# Designing a minibinder against a bacterial DUF192 domain-containing protein

The target was a bacterial DUF192 domain-containing protein, with this sequence: MARILLPLLLLLTAWSGAHAQSTGFERSALIIETADGKQHRFSVELAVTPQQQAQGLMYRERLETEAGMLFLYEPPQEIAMWMKNTVIPLDMIFVDESGAVTGVAERTIPFSTQTIESPGLARAVLELNAGTAERLNIAPGARLIHQAFR

The starting binder had this sequence: MPKYKIKLSRDKRTGLPDAPEFVRKTKEILKEDSSEETIEYLKETLKKNVKNLSDEDAEEAIQWAKFRAKLEQ

Computed backbone of the complex, before any changes:
Amino acid sequence: MARILLPLLLLLTAWSGAHAQSTGFERSALIIETADGKQHRFSVELAVTPQQQAQGLMYRERLETEAGMLFLYEPPQEIAMWMKNTVIPLDMIFVDESGAVTGVAERTIPFSTQTIESPGLARAVLELNAGTAERLNIAPGARLIHQAFR
Amino acid sequence: MPKYKIKLSRDKRTGLPDAPEFVRKTKEILKEDSSEETIEYLKETLKKNVKNLSDEDAEEAIQWAKFRAKLEQ
Repeated sequence: MARILLPLLLLLTAWSGAHAQSTGFERSALIIETADGKQHRFSVELAVTPQQQAQGLMYRERLETEAGMLFLYEPPQEIAMWMKNTVIPLDMIFVDESGAVTGVAERTIPFSTQTIESPGLARAVLELNAGTAERLNIAPGARLIHQAFR
Repeated sequence: MPKYKIKLSRDKRTGLPDAPEFVRKTKEILKEDSSEETIEYLKETLKKNVKNLSDEDAEEAIQWAKFRAKLEQ
């Protein structure tokens, strides 16, 4: 899970020291339009606060096919993601301010603490079940349609 | 004590290790045996399957599974 908003160390210490079941993630509809014009609908949880972003999908044991988590960063910034304490294998989709997909890290390895960096400034990172990006052809050229993007 | 036969099978749809299955089996073991020896075995099994996973991060993952196993009893 991407858990770097400011110093990575600060996010890790805040998570370990004060976390008390912050389970409130707002759900929101999201459409991904691929380069061929096809549209795919998802129901995502929004990770907006530092606490939500630090928790992300950690410890989740399943994620429905059309579900996901949309991490939102205001202002856009360089983001490093990881799979620490994350059991569900994921595709990580990096998104700029316009909603354009700027990169995809496919089939991330559960539990891995190796960082996966955004290709430049990210307004958002979308985490989906691993294999979704390949199955639906989500890659640069696709865009996210959601109120978080201009 | 008998050796545990836990492995990280591959999810045929994604080609990735089936970490949910590993966690489920780990919790089942920890419900019956949470000895230090068993925890070390589970940590090493995880570390063998995740490149460059530190001992501390493996420990954290197994301790979380232990906590969950207690809640589910």

Every structure and binding effect that follows is a computer prediction, and none was measured in a laboratory.

## Design 1: p.Asn52Asp

Our model estimated that p.Asn52Asp left binding about the same. In this binder loop, asparagine only grazed target Thr113 and Gln114, and aspartate did likewise. The new charge apparently had little to interact with, so the starting sequence remained the working design.

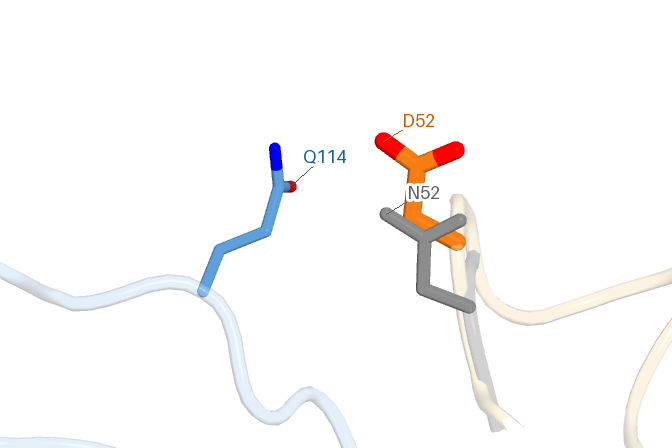
The p.Asn52Asp site near target Gln114, with the old side chain in gray, the new one in orange and the target in blue. In every panel, a dashed line is a polar contact in that particular model; a bond that most other predictions lack is treated as absent in the text.

## Design 2: p.Trp64Phe

For p.Trp64Phe, the model predicted an interface of similar strength. The tryptophan, in the binder's third helix, had rested against target Tyr59, and phenylalanine took over that contact. One ring seemed to serve as well as two here. The working design kept its tryptophan.

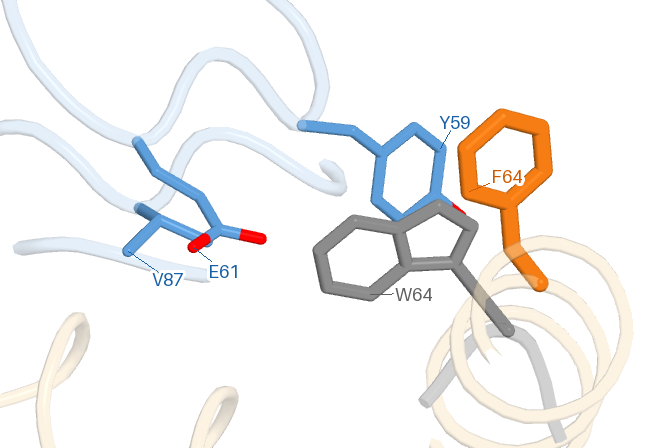
The p.Trp64Phe site with target Tyr59, Glu61 and Val87.

## Design 3: p.Arg13Asn

The p.Arg13Asn change was predicted to be neutral for binding. Neither residue made a lasting contact with the target from this binder loop, so removing the positive charge presumably cost nothing. The mutation was not kept.

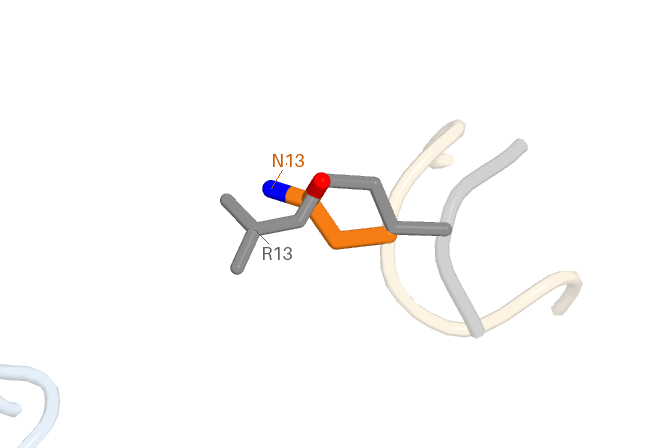
The p.Arg13Asn site, with no target residue near enough to show.

## Design 4: p.Pro20Leu

With p.Pro20Leu, predicted target engagement improved, and this became the working design. Proline, in the binder's first helix, had touched target Val87, whereas leucine lay against target Glu61.

Look at the neighbors, too. Binder Arg24 gained a salt bridge to that glutamate, and binder Ala61 gained a backbone hydrogen bond to target Tyr59, although binder Val50 lost touch with target Ser112. Replacing the rigid proline may have let the helix settle more favorably beside the target's acidic side chain.

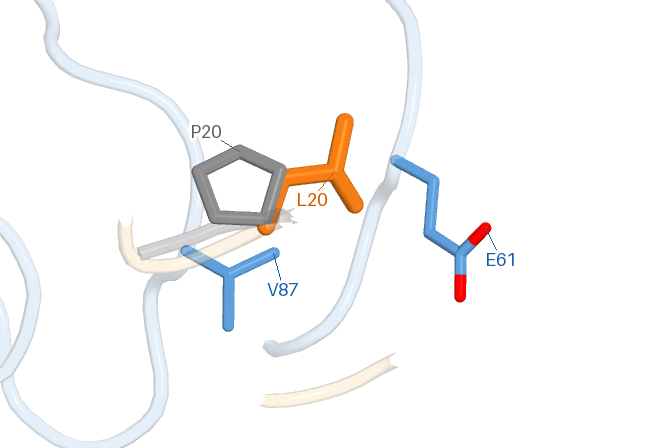
The p.Pro20Leu site with target Glu61 and Val87, the old binder overlaid on the new pose.

## Design 5: p.Arg13Glu

We estimated that p.Arg13Glu made little difference to binding. Like arginine, glutamate found no steady partner on the target. Elsewhere, the hydrogen bond from binder Ala61 to target Tyr59 disappeared, but so did an unfavorable approach between binder Glu72 and target Glu61. The working design stayed as it was.

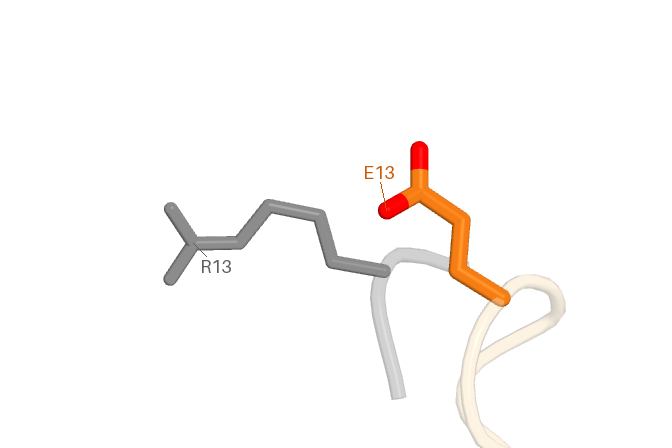
The p.Arg13Glu site, with no target residue within drawing range.

## Design 6: p.Trp64Met

The model indicated that p.Trp64Met strengthened the interface, and the mutation was carried forward. Tryptophan had touched target Gly17 and Tyr59; methionine kept only the tyrosine. Meanwhile, binder Arg68 also came to rest on that tyrosine, and binder Leu20 formed a backbone-to-backbone hydrogen bond with target Val87.

Why might a smaller residue help? Methionine is nonpolar but flexible, and it may have covered the tyrosine while allowing the surrounding residues to fit better.

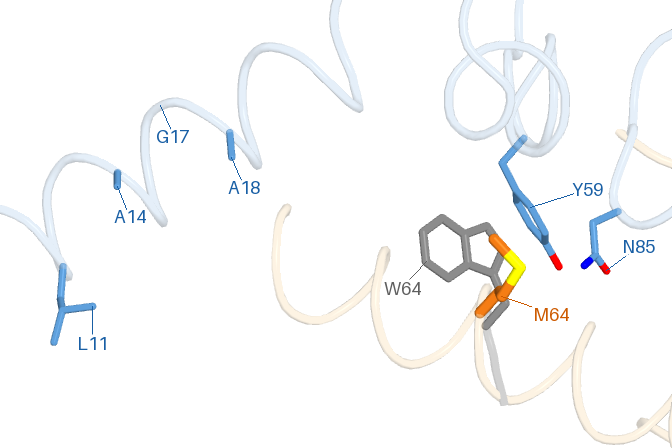
The p.Trp64Met site with target Leu11, Ala14, Gly17, Ala18, Tyr59 and Asn85.

## Design 7: p.Leu16Lys and p.Ala65Tyr

Together, p.Leu16Lys and p.Ala65Tyr were predicted to hurt binding badly, and both were dropped. The binder's loop leucine had nestled against target Pro89 and Arg107, while lysine merely brushed target Ile109. In the third helix, tyrosine kept alanine's contact with target Tyr59 and added target Phe111.

The binder shifted, losing its backbone bond to target Val87. Binder Arg13 gained a salt bridge to target Glu134 but also came close to the like charge of target Arg107. Either the lost nonpolar contact or the bulky new ring could have been responsible.

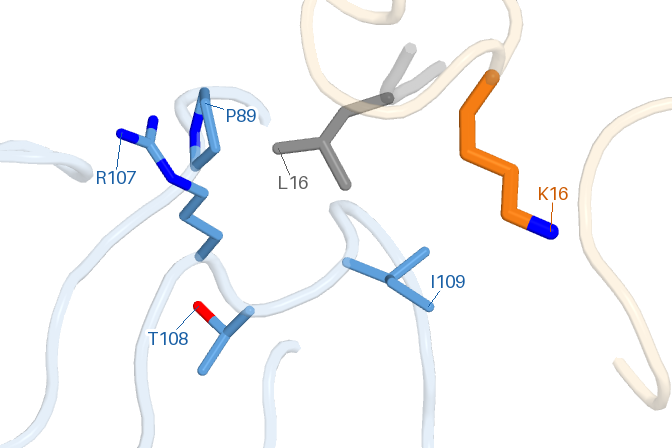
The p.Leu16Lys site with target Pro89, Arg107, Thr108 and Ile109.

## Design 8: p.Leu20Ile

Under p.Leu20Ile, computed target engagement fell, so leucine stayed. Isoleucine touched target Val87 and Ile88, but gave up leucine's contact with target Glu61 and its backbone bond to Val87. Binder Arg24 also lost its salt bridge to Glu61. These two side chains are isomers, so shape was the likely cause: isoleucine branches right next to the backbone.

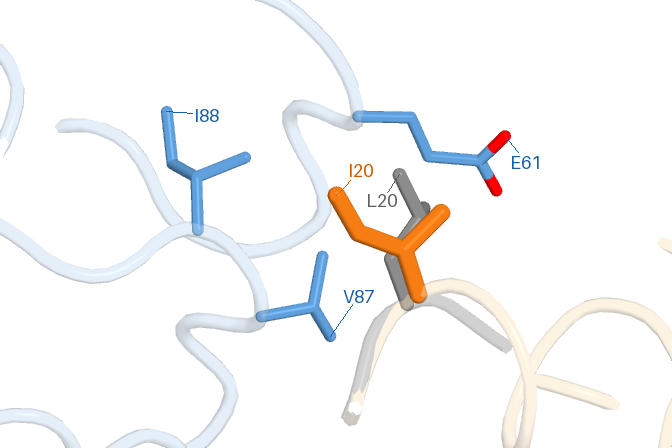
The p.Leu20Ile site with target Glu61, Val87 and Ile88.

## Design 9: p.Leu46Tyr

Our model estimated that p.Leu46Tyr diminished binding, and it was not adopted. Both residues reached target Phe111 from the binder's second helix, but with tyrosine the whole binder moved. Binder Leu16 left target Pro89 and Arg107, and binder Pro17 left target Ile109. New hydrogen bonds from binder Arg13 to target Arg107 and Asn129 evidently did not compensate. The larger ring may have fitted poorly where leucine had been.

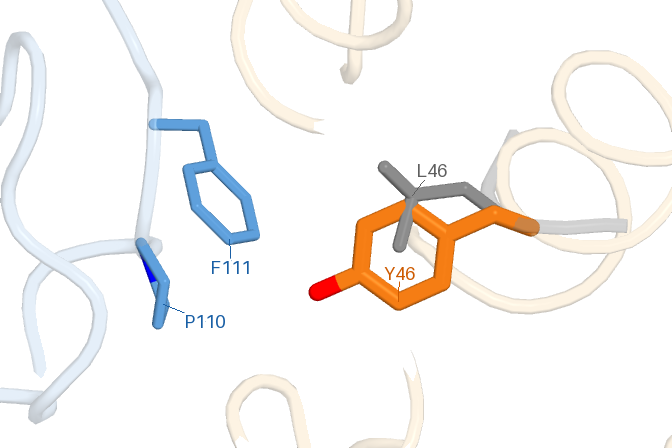
The p.Leu46Tyr site with target Pro110 and Phe111, the old binder overlaid on the new pose.

## Design 10: p.Arg13Glu and p.Ala65Ile

Combining p.Arg13Glu with p.Ala65Ile strengthened the modelled interface, and both entered the working design. Where arginine had lacked a partner, glutamate now made a salt bridge and a backbone hydrogen bond with target Arg107, and touched target Ala130. Isoleucine, like alanine, sat against target Tyr59.

The pose moved as well. Binder Thr14 took over target Pro89 from binder Leu16, which left Arg107 too and replaced binder Pro17 at target Ile109. Remember that the same glutamate had been neutral in design 5. Its attraction to the arginine may have needed this new arrangement, but we could not credit either mutation alone.

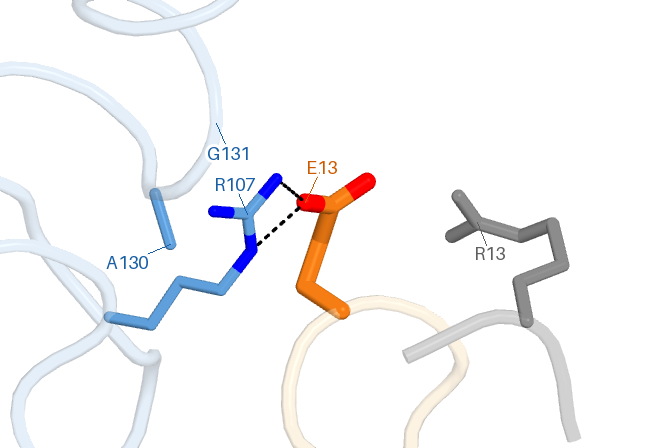
The p.Arg13Glu site with target Arg107, Ala130 and Gly131, the old binder overlaid on the new pose.

## Design 11: p.Met64Phe

The p.Met64Phe change was predicted to hurt binding severely, so methionine stayed. Phenylalanine kept the contact with target Tyr59 and added target Leu11. However, binder Glu13 lost its hold on target Arg107 and Ala130, while binder Leu16 and Pro17 returned to their earlier partners. Phenylalanine had matched tryptophan in design 2, but here its shape may have been incompatible with the newer loop arrangement.

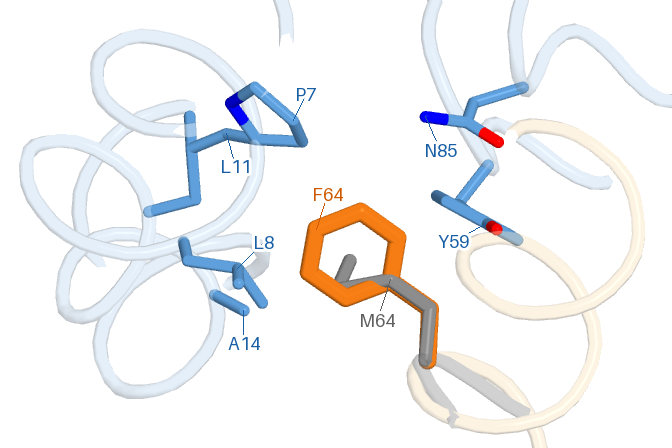
The p.Met64Phe site with target Pro7, Leu8, Leu11, Ala14, Tyr59 and Asn85, the old binder overlaid on the new pose.

## Design 12: p.Asp11Ile

With p.Asp11Ile, predicted target engagement dropped sharply, and the mutation was discarded. The binder's aspartate had only skimmed target Pro89, and isoleucine only skimmed target Ile109. Yet the pose shifted, and binder Glu13 again came away from target Arg107 and Ala130. Aspartate often stabilizes turns through local hydrogen bonds, so it may have been shaping the loop that presented the glutamate.

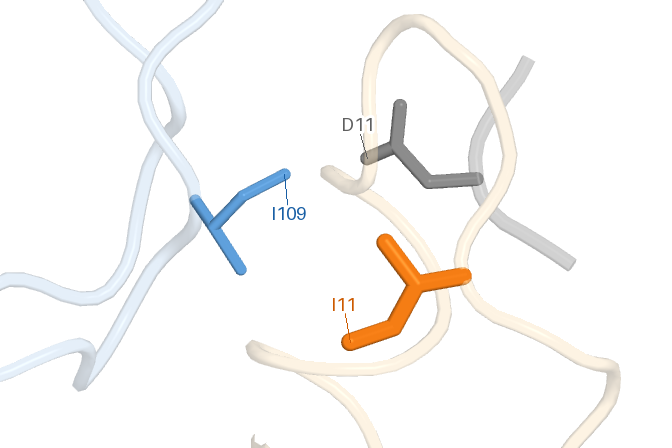
The p.Asp11Ile site with target Ile109, the old binder overlaid on the new pose.

## Design 13: p.Leu20Arg and p.Met64Tyr

For p.Leu20Arg with p.Met64Tyr, we estimated essentially unchanged binding, and neither was kept. Arginine preserved leucine's contact with target Glu61 and added target Val87 and Ile88. Tyrosine, like methionine, met target Tyr59, though binder Ala61 and Arg68 lost their contacts there.

Notice that binder Glu13 stayed engaged, even reaching target Gly131. A ring at position 64 therefore did not always dislodge the loop, although the two mutations might have offset each other.

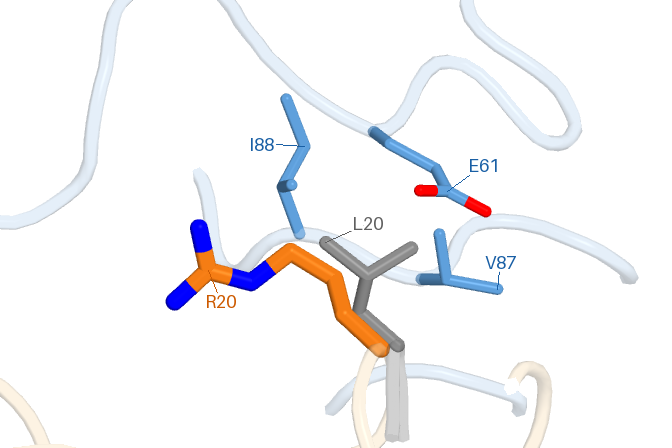
The p.Leu20Arg site with target Glu61, Val87 and Ile88.

## Design 14: p.Gln63Pro

The model predicted that p.Gln63Pro greatly weakened the interface, and glutamine was retained. Neither residue made steady contact with the target, but this position lay within the binder's third helix, where proline cannot donate the usual backbone hydrogen bond. A distorted helix would fit what followed: the pose shifted, binder Ala61 lost target Tyr59 and Phe111, and binder Glu72 approached the like-charged target Glu61.

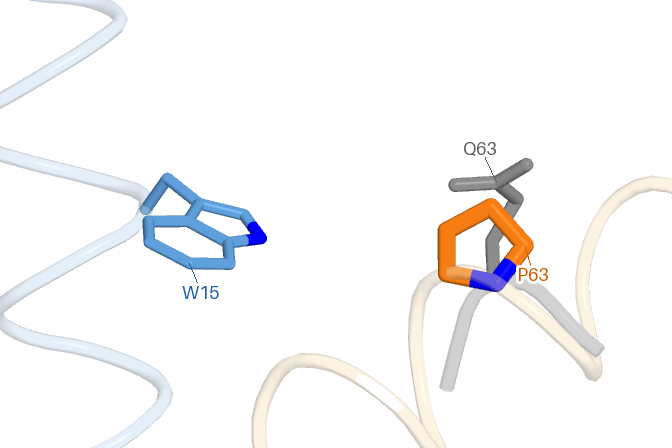
The p.Gln63Pro site with target Trp15.

## Design 15: p.Lys51Pro

The p.Lys51Pro change was computed to help binding, and it joined the working design. This proline sat in the loop between the binder's second and third helices. Lysine had made no lasting contact, whereas the proline ring settled against target Ile109.

That nonpolar contact, perhaps with a stiffer loop, apparently outweighed two losses: the salt bridge from binder Asp57 to target Lys84, and the hydrogen bond from binder Ala61 to target Tyr59.

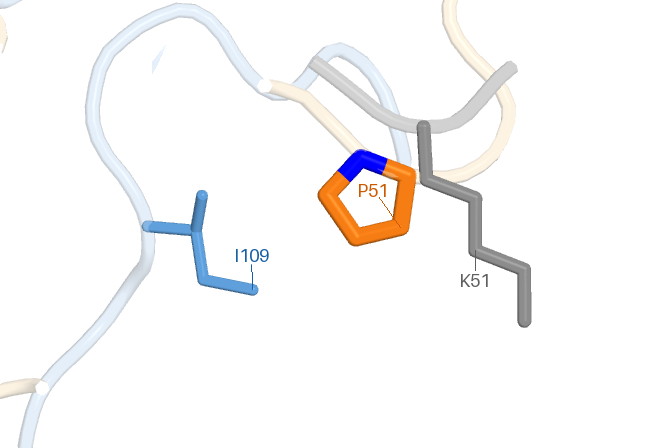
The p.Lys51Pro site with target Ile109.

## Design 16: p.Leu20Asn

For p.Leu20Asn, predicted target engagement was reduced, so leucine stayed again. Asparagine touched target Glu61 and Val87 and hydrogen-bonded to the glutamate's backbone, but leucine's backbone bond to Val87 was gone. Binder Val23 lost Val87 as binder Ala19 gained it. As in design 8, the salt bridge from binder Arg24 to Glu61 broke, suggesting that position 20 helped to arrange its neighbors.

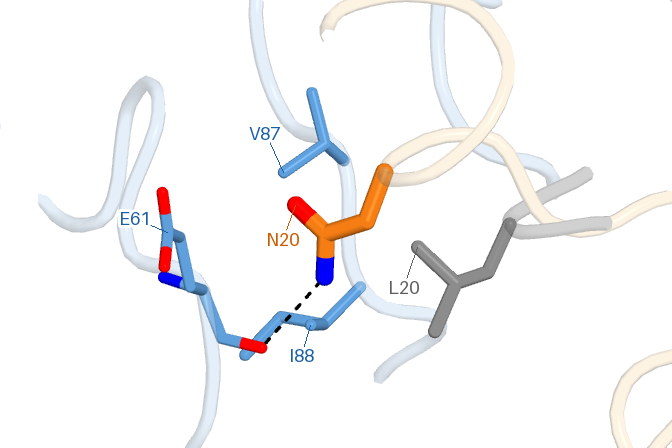
The p.Leu20Asn site with target Glu61, Val87 and Ile88.

## Design 17: p.Leu16Val and p.Leu46Asp

Our model estimated that p.Leu16Val with p.Leu46Asp greatly diminished binding, and both were rejected. The two binder leucines had covered target Ile109 and Phe111, respectively. The mutant could not be placed reliably on the target, so we had no new contacts to read. Valine shortened one nonpolar side chain, and aspartate put a charge where the other had met an aromatic ring. Either might have done the damage.

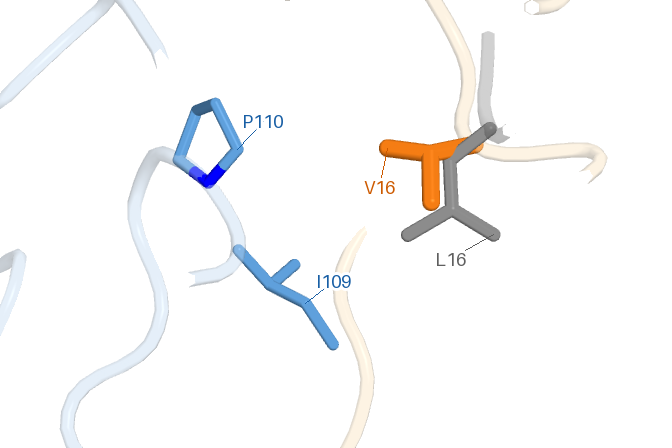
The p.Leu16Val site with target Ile109 and Pro110.

## Design 18: p.Val23His and p.Val50Thr

The pair p.Val23His and p.Val50Thr strengthened the predicted interface, and both were carried forward. In the binder's first helix, valine had touched target Val87 and Phe111; histidine kept Val87 and reached target Tyr59 instead of Phe111. In the loop, threonine kept valine's contact with Phe111 but let go of target Ser112.

Binder Ile65 moved from Tyr59 to Phe111, which binder Ala61 left, and binder Thr14 lost target Arg107. This exchange of partners may have covered the two aromatic rings better, though we could not separate the mutations' contributions.

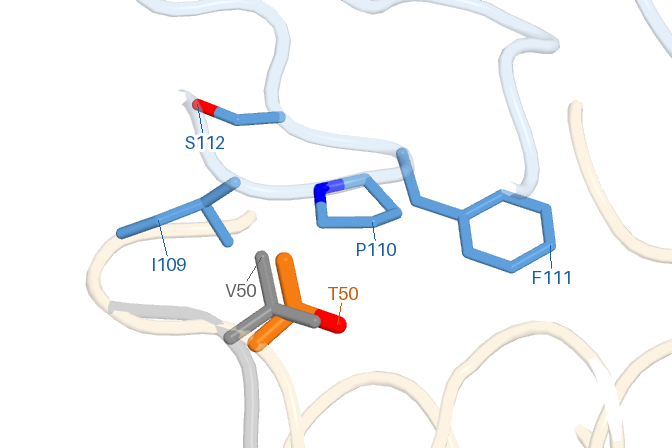
The p.Val50Thr site with target Ile109, Pro110, Phe111 and Ser112.

## Design 19: p.Leu20Ile and p.Asn52Ala

Together, p.Leu20Ile and p.Asn52Ala were predicted to hurt binding heavily, and neither was kept. Isoleucine touched target Val87 but again lacked leucine's backbone bond and its contact with target Glu61. Alanine lost asparagine's faint contact with target Gln114.

The pose shifted, separating binder Leu16, Ala19 and His23 from target Ile109, Phe111 and Tyr59, respectively, although binder Leu53 gained Phe111 and Ser112. Design 8 made isoleucine a suspect, but alanine may have added to the loss.

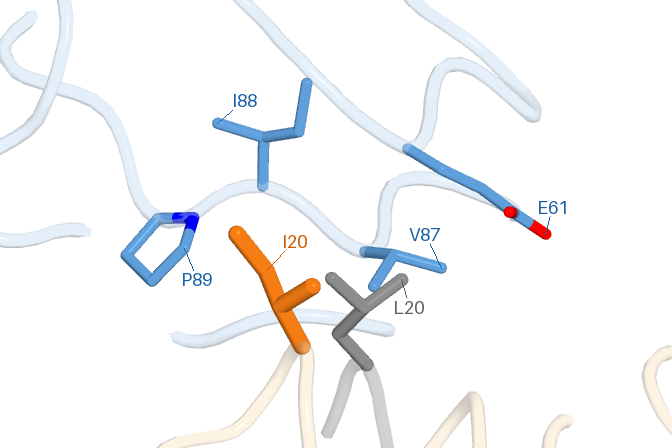
The p.Leu20Ile site with target Glu61, Val87, Ile88 and Pro89.

## What this target wanted from a binder

The best overall was design 18, with a confidently modelled interface and far better predicted binding than the start. It carried p.Arg13Glu, p.Pro20Leu, p.Val23His, p.Val50Thr, p.Lys51Pro, p.Trp64Met and p.Ala65Ile.

Its sequence was: MPKYKIKLSRDKETGLPDALEFHRKTKEILKEDSSEETIEYLKETLKKNTPNLSDEDAEEAIQMIKFRAKLEQ

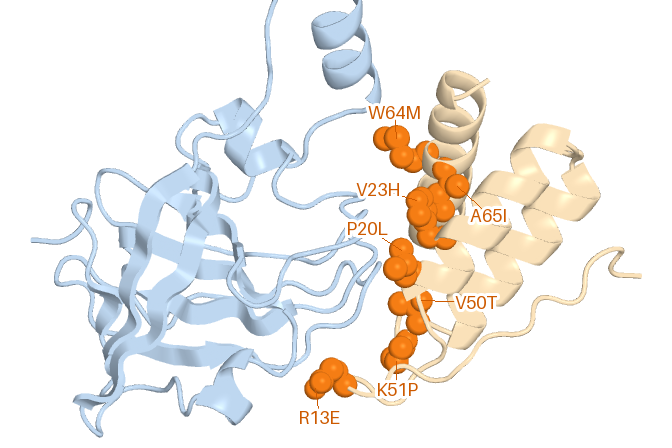
The final complex, with the target in pale blue, the binder in pale orange and the side chains that differ from the start as orange spheres.

The predictions favored close-fitting, mostly nonpolar cover for the target's loops. Target Phe111 was surrounded by binder Ala19, Phe22, Leu46, Thr50 and Ile65. Target Tyr59 met binder His23, Arg68 and the flexible Met64, while target Ile109 took binder Leu16 and Pro51. At binder position 20, leucine was preferred, lying against target Glu61 with its backbone bonded to target Val87.

Around these contacts, the predictions favored complementary charges: binder Glu13 for target Arg107, binder Arg24 and Lys27 for target Glu61, and binder Glu60 for target Lys84.

They argued against isoleucine or asparagine at binder position 20, tyrosine at 46, isoleucine in place of Asp11, and phenylalanine at 64 once the Glu13 loop was engaged. Both paired mutations that replaced Leu16 also fared poorly. And proline depended on its setting: the predictions favored it at position 51, in a loop facing a nonpolar target residue, and disfavored it within the third helix.